Side-chain replacements in a minibinder against a Bacillus chromo domain-containing protein

The target is a chromo domain-containing protein from Bacillus sp. SRB_8.

Target sequence: MNVTEEIKNQFAFDNATFEAEFIVNVKVDSKSQSLVALVKWLGFSETENSWEPLEQVAQDARTLVQEFLIANKTHSLRSQIEVLLEKLMDKSIDVVANQR

Starting binder sequence: MSEEEEEEIKILKERLEELLERLKILLSYKDELLDKQAKKLKKAAKSVRKQIDNGEESIDYLERVISNFERLAEKFEKVLEAKMKKKKKKN

Backbone model:
């Protein structure tokens, strides 16, 4: 029996295994200086809302980040969020180009 | 409310009650890692049952939520089954 593999399987039930419904807000995390999103989880009450790394949310559920931007046109972090989305798109393009 | 909508709600309620029974069984194993997540799902499912009874949400929303909950319960059940197989072979 491999304890490490069992732990990995169990961690698959972390936030990435729940379906996010929408992003409530975005802020800069004071310790990491990175963007975090307050996520409302589908079917769960708002008391279960949690701050998640915005990069992870954008990788797993890009549409939610785009919808947040559409709904919050004057948000103070709008430019930083857009830069993050562009970086994630560019990384995908760079991988394809490097494989040539 | 149309007869079609009443039938759709009835089916959703039946799926939700089945889900609650599945979670009761899952929790009966008292697995340290799954208990917390299954209790959260059970609490959320009971809240959705109240929403259906109160007519608070659309059929489309309820279908999406209940389907998501069913997928989560299946994942919990698969993790538990794998753990029970490993314990049997370890004996």
């Amino acid at each position: 029996m491999n304890v490490t593999e069992e732990i990995k399987n169990q961690f698959a039930f972390d936030n990435a295994t729940f379906e996010a419904e929408f992003i409530v807000n975005v802020k800069v995390d004071s310790k990491s200086q990175s963007l975090v999103a307050l996520v409302k989880w589908l079917g769960f009450s708002e008391t279960e809302n949690s701050w998640e790394p915005l990069e992870q949310v954008a990788q797993d559920a890009r549409t939610l980040v785009q919808e947040f931007l559409i709904a919050n046109k004057t948000h103070s972090l709008r430019s930083q969020i857009e830069v993050l989305l562009e970086k994630l798109m560019d990384k995908s393009i760079d991988v394809v180009a490097n494989q040539r | 409310m149309s007869e079609e909508e009443e039938e759709e709600i009835k089916i959703l309620k039946e799926r939700l009650e089945e889900l609650l029974e599945r979670l009761k069984i899952l929790l009966s194993y008292k697995d340290e890692l799954l208990d917390k997540q299954a209790k959260k799902l059970k609490k959320a499912a009971k809240s959705v049952r109240k929403q259906i009874d109160n007519g608070e949400e659309s059929i489309d929303y309820l279908e999406r939520v209940i389907s998501n909950f069913e997928r989560l319960a299946e994942k919990f059940e698969k993790v538990l089954e794998a753990k029970m197989k490993k314990k049997k072979k370890k004996n």

All structures and outcomes here are computed predictions, and none has been tested by experiment.

Round 1 makes the replacement R64->K in helix 3 of the binder. The modelled interaction is essentially unchanged. Arginine forms a salt bridge with target E19 and rests against target L42, whereas lysine keeps the positive charge but only grazes L42. This salt bridge therefore seems dispensable. The starting design is retained.

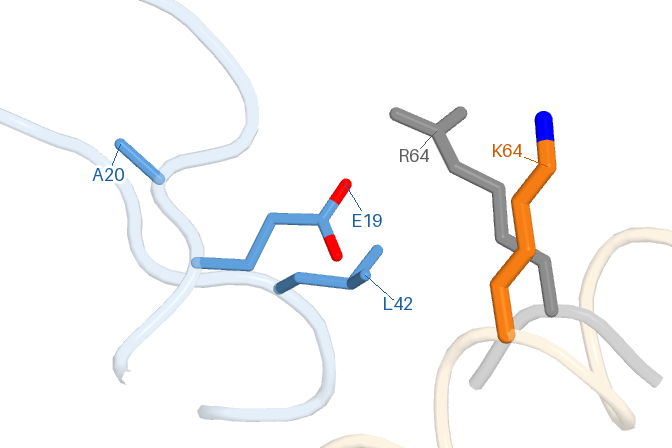
R64->K near target E19 and L42, with the old side chain in gray, the new one in orange and target residues in blue. The close-ups each come from a single predicted structure, whose polar contacts are dashed; some don't hold up in repeat predictions, and the text doesn't count them.

Round 2 combines A44->E in helix 2 with R71->A in helix 3. The pair is predicted to destabilize the complex severely and is dropped. Binder A44 lies against target F44, and binder R71 pairs with target E19, but the variant has no reliable docked position. Either a larger, charged group against the aromatic ring or the removal of the arginine could be responsible.

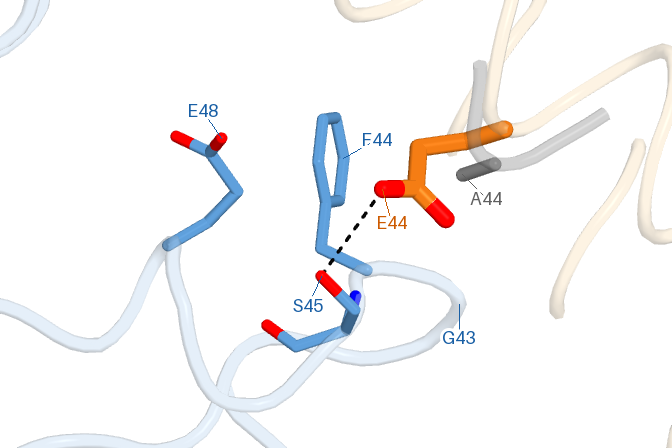
A44->E beside target G43, F44 and E48.

Round 3 tries A44->K, V48->M and L72->Y. The modelled interaction gets much weaker, and the set is discarded. Originally, binder A44 meets target F44, V48 skims target G43, and L72 lies across target T17, F18 and F44. All the new side chains are larger, so crowding is plausible, but the variant cannot be placed with confidence and no single replacement can be blamed.

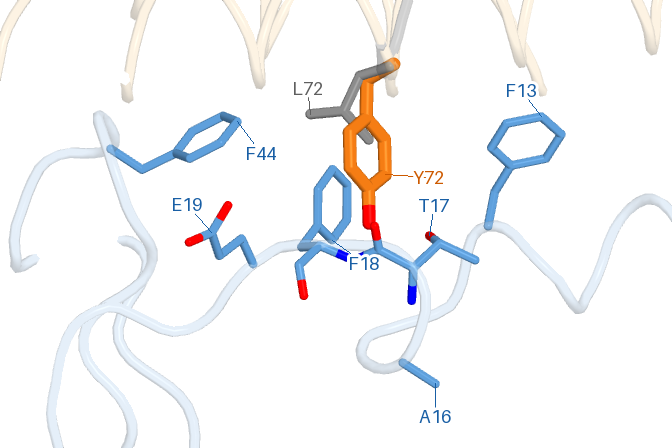
L72->Y overlaid on the earlier design's pose, near target T17, F18 and F44.

In round 4, L33->T accompanies F69->S. The combination is computed to be highly unfavorable and is not kept. L33, in a binder loop, hardly reaches target Q10, while F69 in helix 3 covers target G43 and F44. No dependable binding arrangement emerges for the variant. Loss of the large nonpolar ring is the likelier cause, although this round does not isolate it.

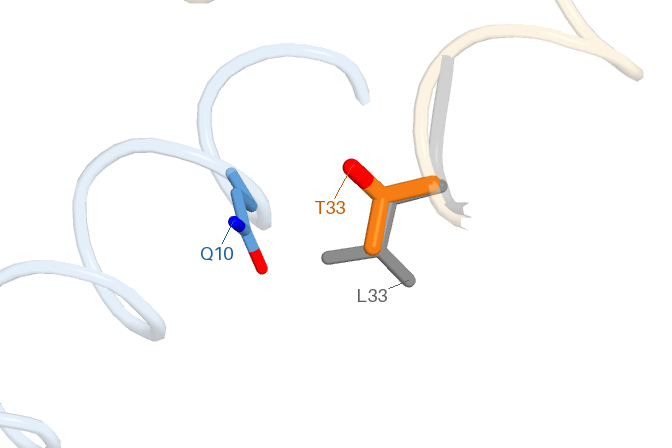
L33->T overlaid on the earlier design's pose, near target Q10.

Round 5 pairs A44->V with Y61->H. These replacements are predicted to destabilize the complex greatly, so the starting design stands. Binder A44 and Y61 rest on target F44 and L42, respectively, and the variant's placement is uncertain. Valine may be too bulky, or histidine too small and polar to cover the leucine. Every enlargement of A44 so far has fared badly, though always alongside other replacements.

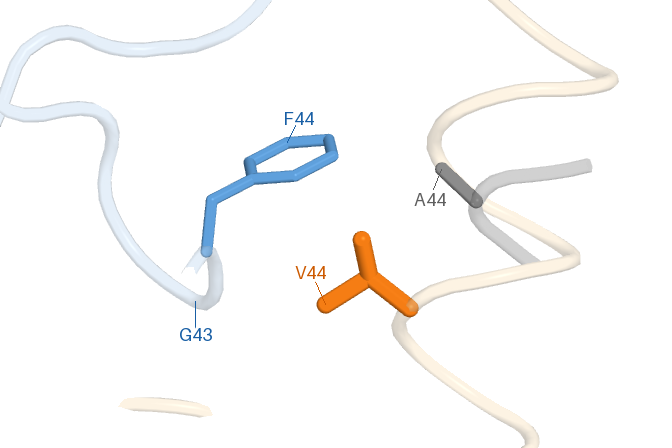
A44->V beside target G43 and F44.

Round 6 introduces K40->R in helix 2 and N68->S in helix 3. The modelled interaction gets stronger, and this becomes the best design so far. Arginine preserves the salt bridge to target E48 and also packs against that residue, perhaps helped by its broad guanidinium group. Serine, like the asparagine before it, only brushes target E19 and L42, and now T17 too. Either replacement could supply the gain.

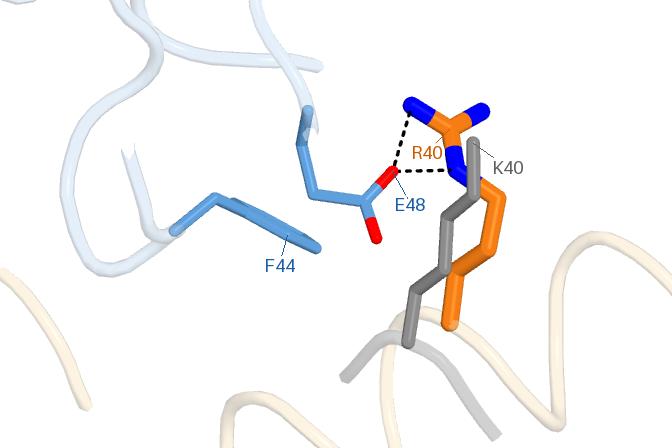
K40->R beside target F44 and E48.

With both carried forward, round 7 tests R64->E. The charge reversal is computed to be strongly unfavorable and is rejected. Glutamate still touches target L42, but it puts a negative charge near target E19, where arginine forms a salt bridge. The binder shifts, and its L72 loses contact with target T17 and F44. Since lysine is tolerated without the bridge, repulsion probably matters more than the missing ion pair.

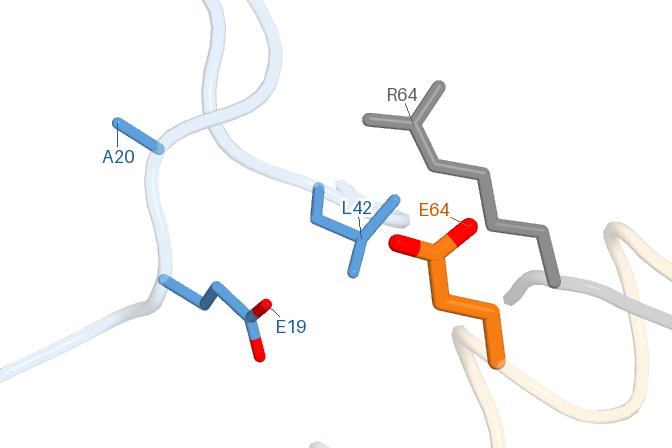
R64->E beside target E19 and L42.

Round 8 makes the single replacement F69->L. It is predicted to destabilize the complex and is set aside. Phenylalanine covers target G43 and F44, but leucine holds no lasting contact. The binder moves: R40 and L41 reach target F18 and K43 meets target E48, while R40 loses its salt bridge and L72 leaves target F44. Hydrophobicity alone appears insufficient here. A flat ring may fit better over the backbone exposed at a glycine.

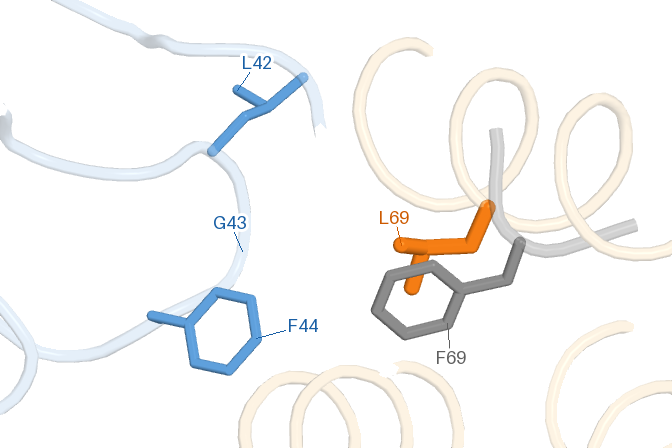
F69->L beside target L42, G43 and F44.

Round 9 tests K86->E, near the end of helix 3. The computed effect is neutral, and the best design so far is unchanged. Neither side chain makes persistent contact with the target, which probably explains why this charge reversal matters so much less than the one at binder position 64.

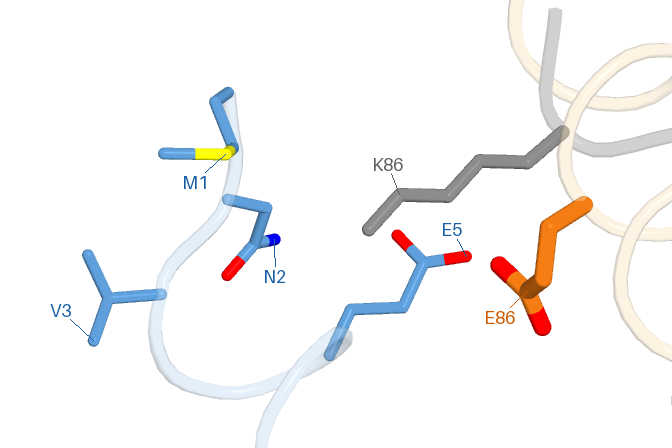
K86->E with target M1, N2, V3 and E5.

Round 10 brings together R40->N, R64->F and K75->Q. The modelled interaction weakens sharply, and none is adopted. In the best design so far, these binder residues form salt bridges with target E48, E19 and D14, respectively, and K75 also leans on target T17. The variant docks in no convincing way. Removing so much positive charge opposite an acidic surface is a reasonable explanation, though the individual costs are unknown.

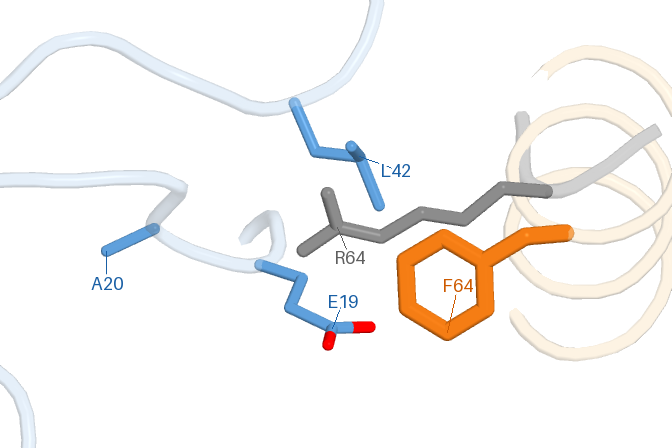
R64->F beside target E19 and L42.

Round 11 tries L72->S. This replacement is predicted to stabilize the complex and gives the new best design so far. Leucine lies on target T17, F18 and F44, whereas serine keeps the F18 contact and hydrogen bonds to the T17 backbone. Binder S68 now hydrogen bonds to target E19 and L41 meets target F18, although Y61 leaves target L42. A small hydroxyl-bearing side chain seems to let the helix settle against polar groups that leucine cannot satisfy.

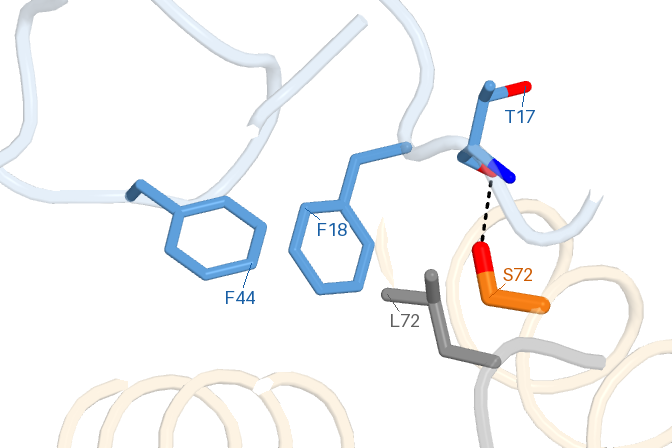
L72->S beside target T17, F18 and F44.

Round 12 adds Q37->G, R71->I and F76->E to the S72 design. The modelled interaction stays about the same, so they are not carried forward. Binder Q37 and F76 both rest on target F18, but glycine only skims D14 and F18, and glutamate makes no stable contact. Isoleucine gives up the salt bridge to target E19. The binder shifts and Y61 regains target L42, which may offset these losses.

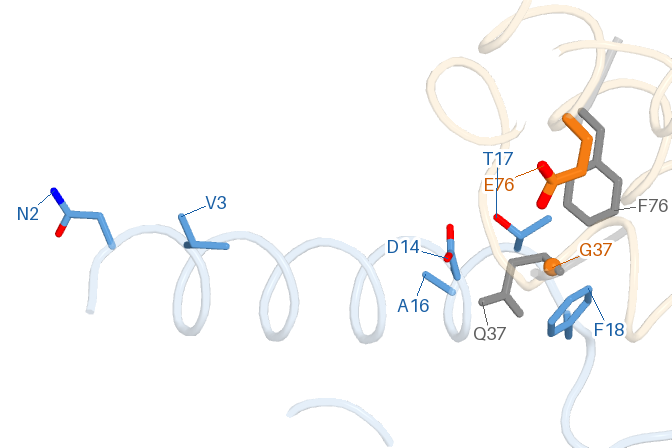
Q37->G and F76->E near target D14, T17 and F18.

Round 13 combines R40->Y, F69->L and K75->L. Together they are computed to be very unfavorable and are discarded. Tyrosine exchanges the salt bridge with target E48 for packing on target F18 and F44. L75 rests on target I7 and T17, where lysine only brushes A16 and T17. The binder shifts, bringing Y61 onto target L42, but L69 again fails to hold target G43 and F44. Given round 8, F69->L probably contributes to the decline.

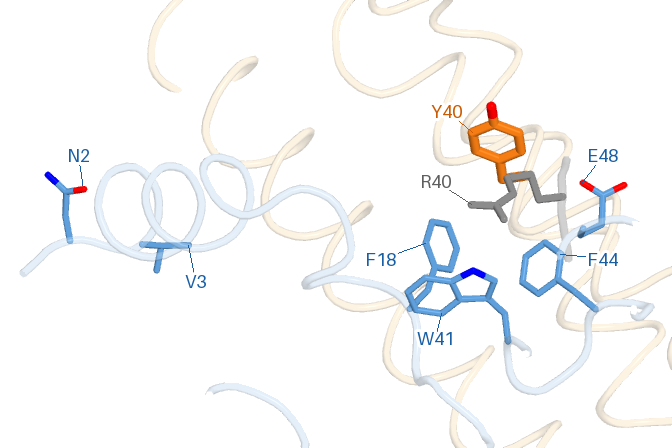
R40->Y near target F18, F44 and E48.

Round 14 tests S68->P. The modelled interaction gets weaker, and serine stays. Proline still touches target E19 but cannot donate the hydrogen bond that serine does. Binder L41 also leaves target F18, and R64 loses its salt bridge to E19. Proline lacks a backbone amide hydrogen, so it may disturb helix 3 as well.

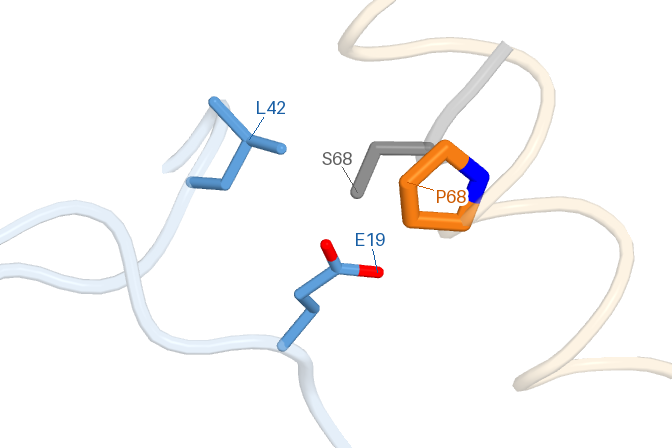
S68->P beside target E19 and L42.

Round 15 makes R40->Y alone. No appreciable change in stability is predicted, and arginine is retained. Tyrosine gives up the salt bridge and only lightly touches target F44 and E48, so the contacts do not explain why it is tolerated. The result suggests that the decline in round 13 comes from the other replacements or from their combination with tyrosine.

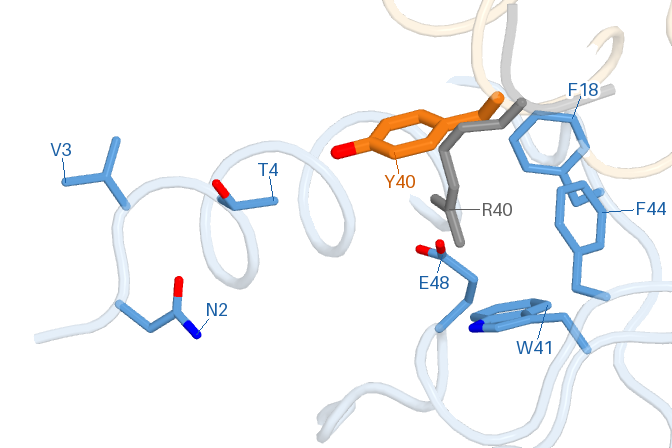
R40->Y with target F18, W41, F44 and E48.

Round 16 introduces Q37->K, V65->I and F76->I. The set is computed to be favorable and becomes the best design so far. Where glutamine rests on target F18, lysine reaches target T17, hydrogen bonding to it and to the D14 backbone. I65 covers target L42 and G43 as valine does, and position 76 trades target F18 for T17. Binder Y61 regains L42 and hydrogen bonds to target E21, while R64 loses its salt bridge. The new hydrogen bonds may account for the gain, but no replacement can be credited alone.

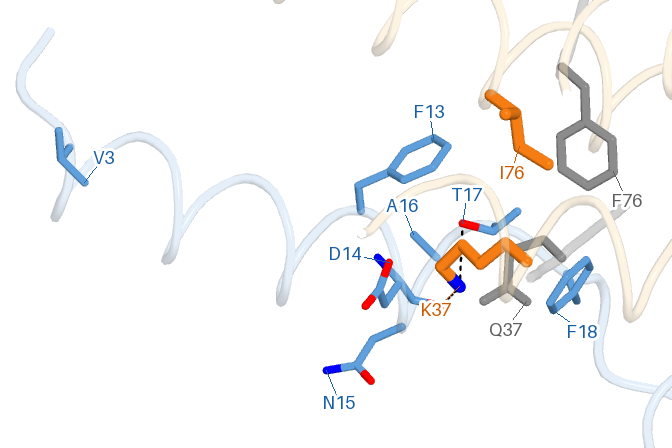
Q37->K and F76->I near target D14, T17 and F18.

Round 17 tries S72->K. It is predicted to destabilize the complex drastically and is rejected. Serine fits against target T17 and F18 and hydrogen bonds to the T17 backbone, whereas the lysine variant has no trustworthy docked position. A long, charged side chain probably cannot be accommodated at this close, partly nonpolar site, even though the uncharged leucine can.

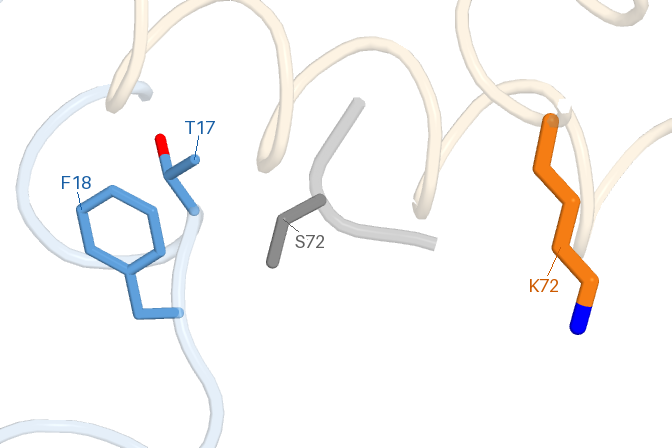
S72->K overlaid on the earlier design's pose, beside target T17 and F18.

The best design overall comes from round 16 and carries Q37->K, K40->R, V65->I, N68->S, L72->S and F76->I. Its modelled interaction is much stronger than that of the starting design, and its interface is predicted with confidence.

Final binder sequence: MSEEEEEEIKILKERLEELLERLKILLSYKDELLDKKAKRLKKAAKSVRKQIDNGEESIDYLERIISSFERSAEKIEKVLEAKMKKKKKKN

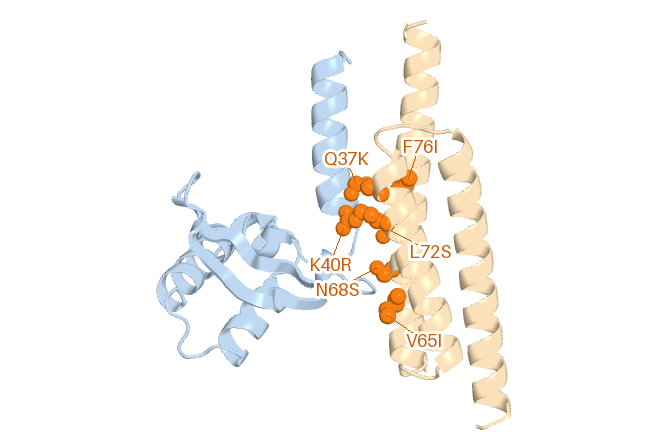
The final complex, with the target in pale blue, the binder in pale orange and side chains that differ from the start as orange spheres.

Against this target, the predictions favor close nonpolar packing on the loop residues L42, G43 and F44. Binder F69 supplies a ring that leucine does not replace, with Y61 and I65 alongside it and a small A44 against target F44. Binder L41 covers neighboring target F18.

Along target D14 to E21, the predictions favor hydrogen-bonding side chains. Serine suits binder position 72, by the T17 backbone, and position 68, by E19. Binder K37, Y61 and K75 add hydrogen bonds, and I76 packs on T17, though their separate contributions are unknown. R40 and R71 complement target E48 and E19, but individual salt bridges appear expendable.

The predictions argue against a negative charge at binder position 64, leucine at 69, proline at 68 and lysine at 72. On evidence from combined replacements only, they also discourage enlarging A44 or removing the positive charges at 40, 64 and 75 together.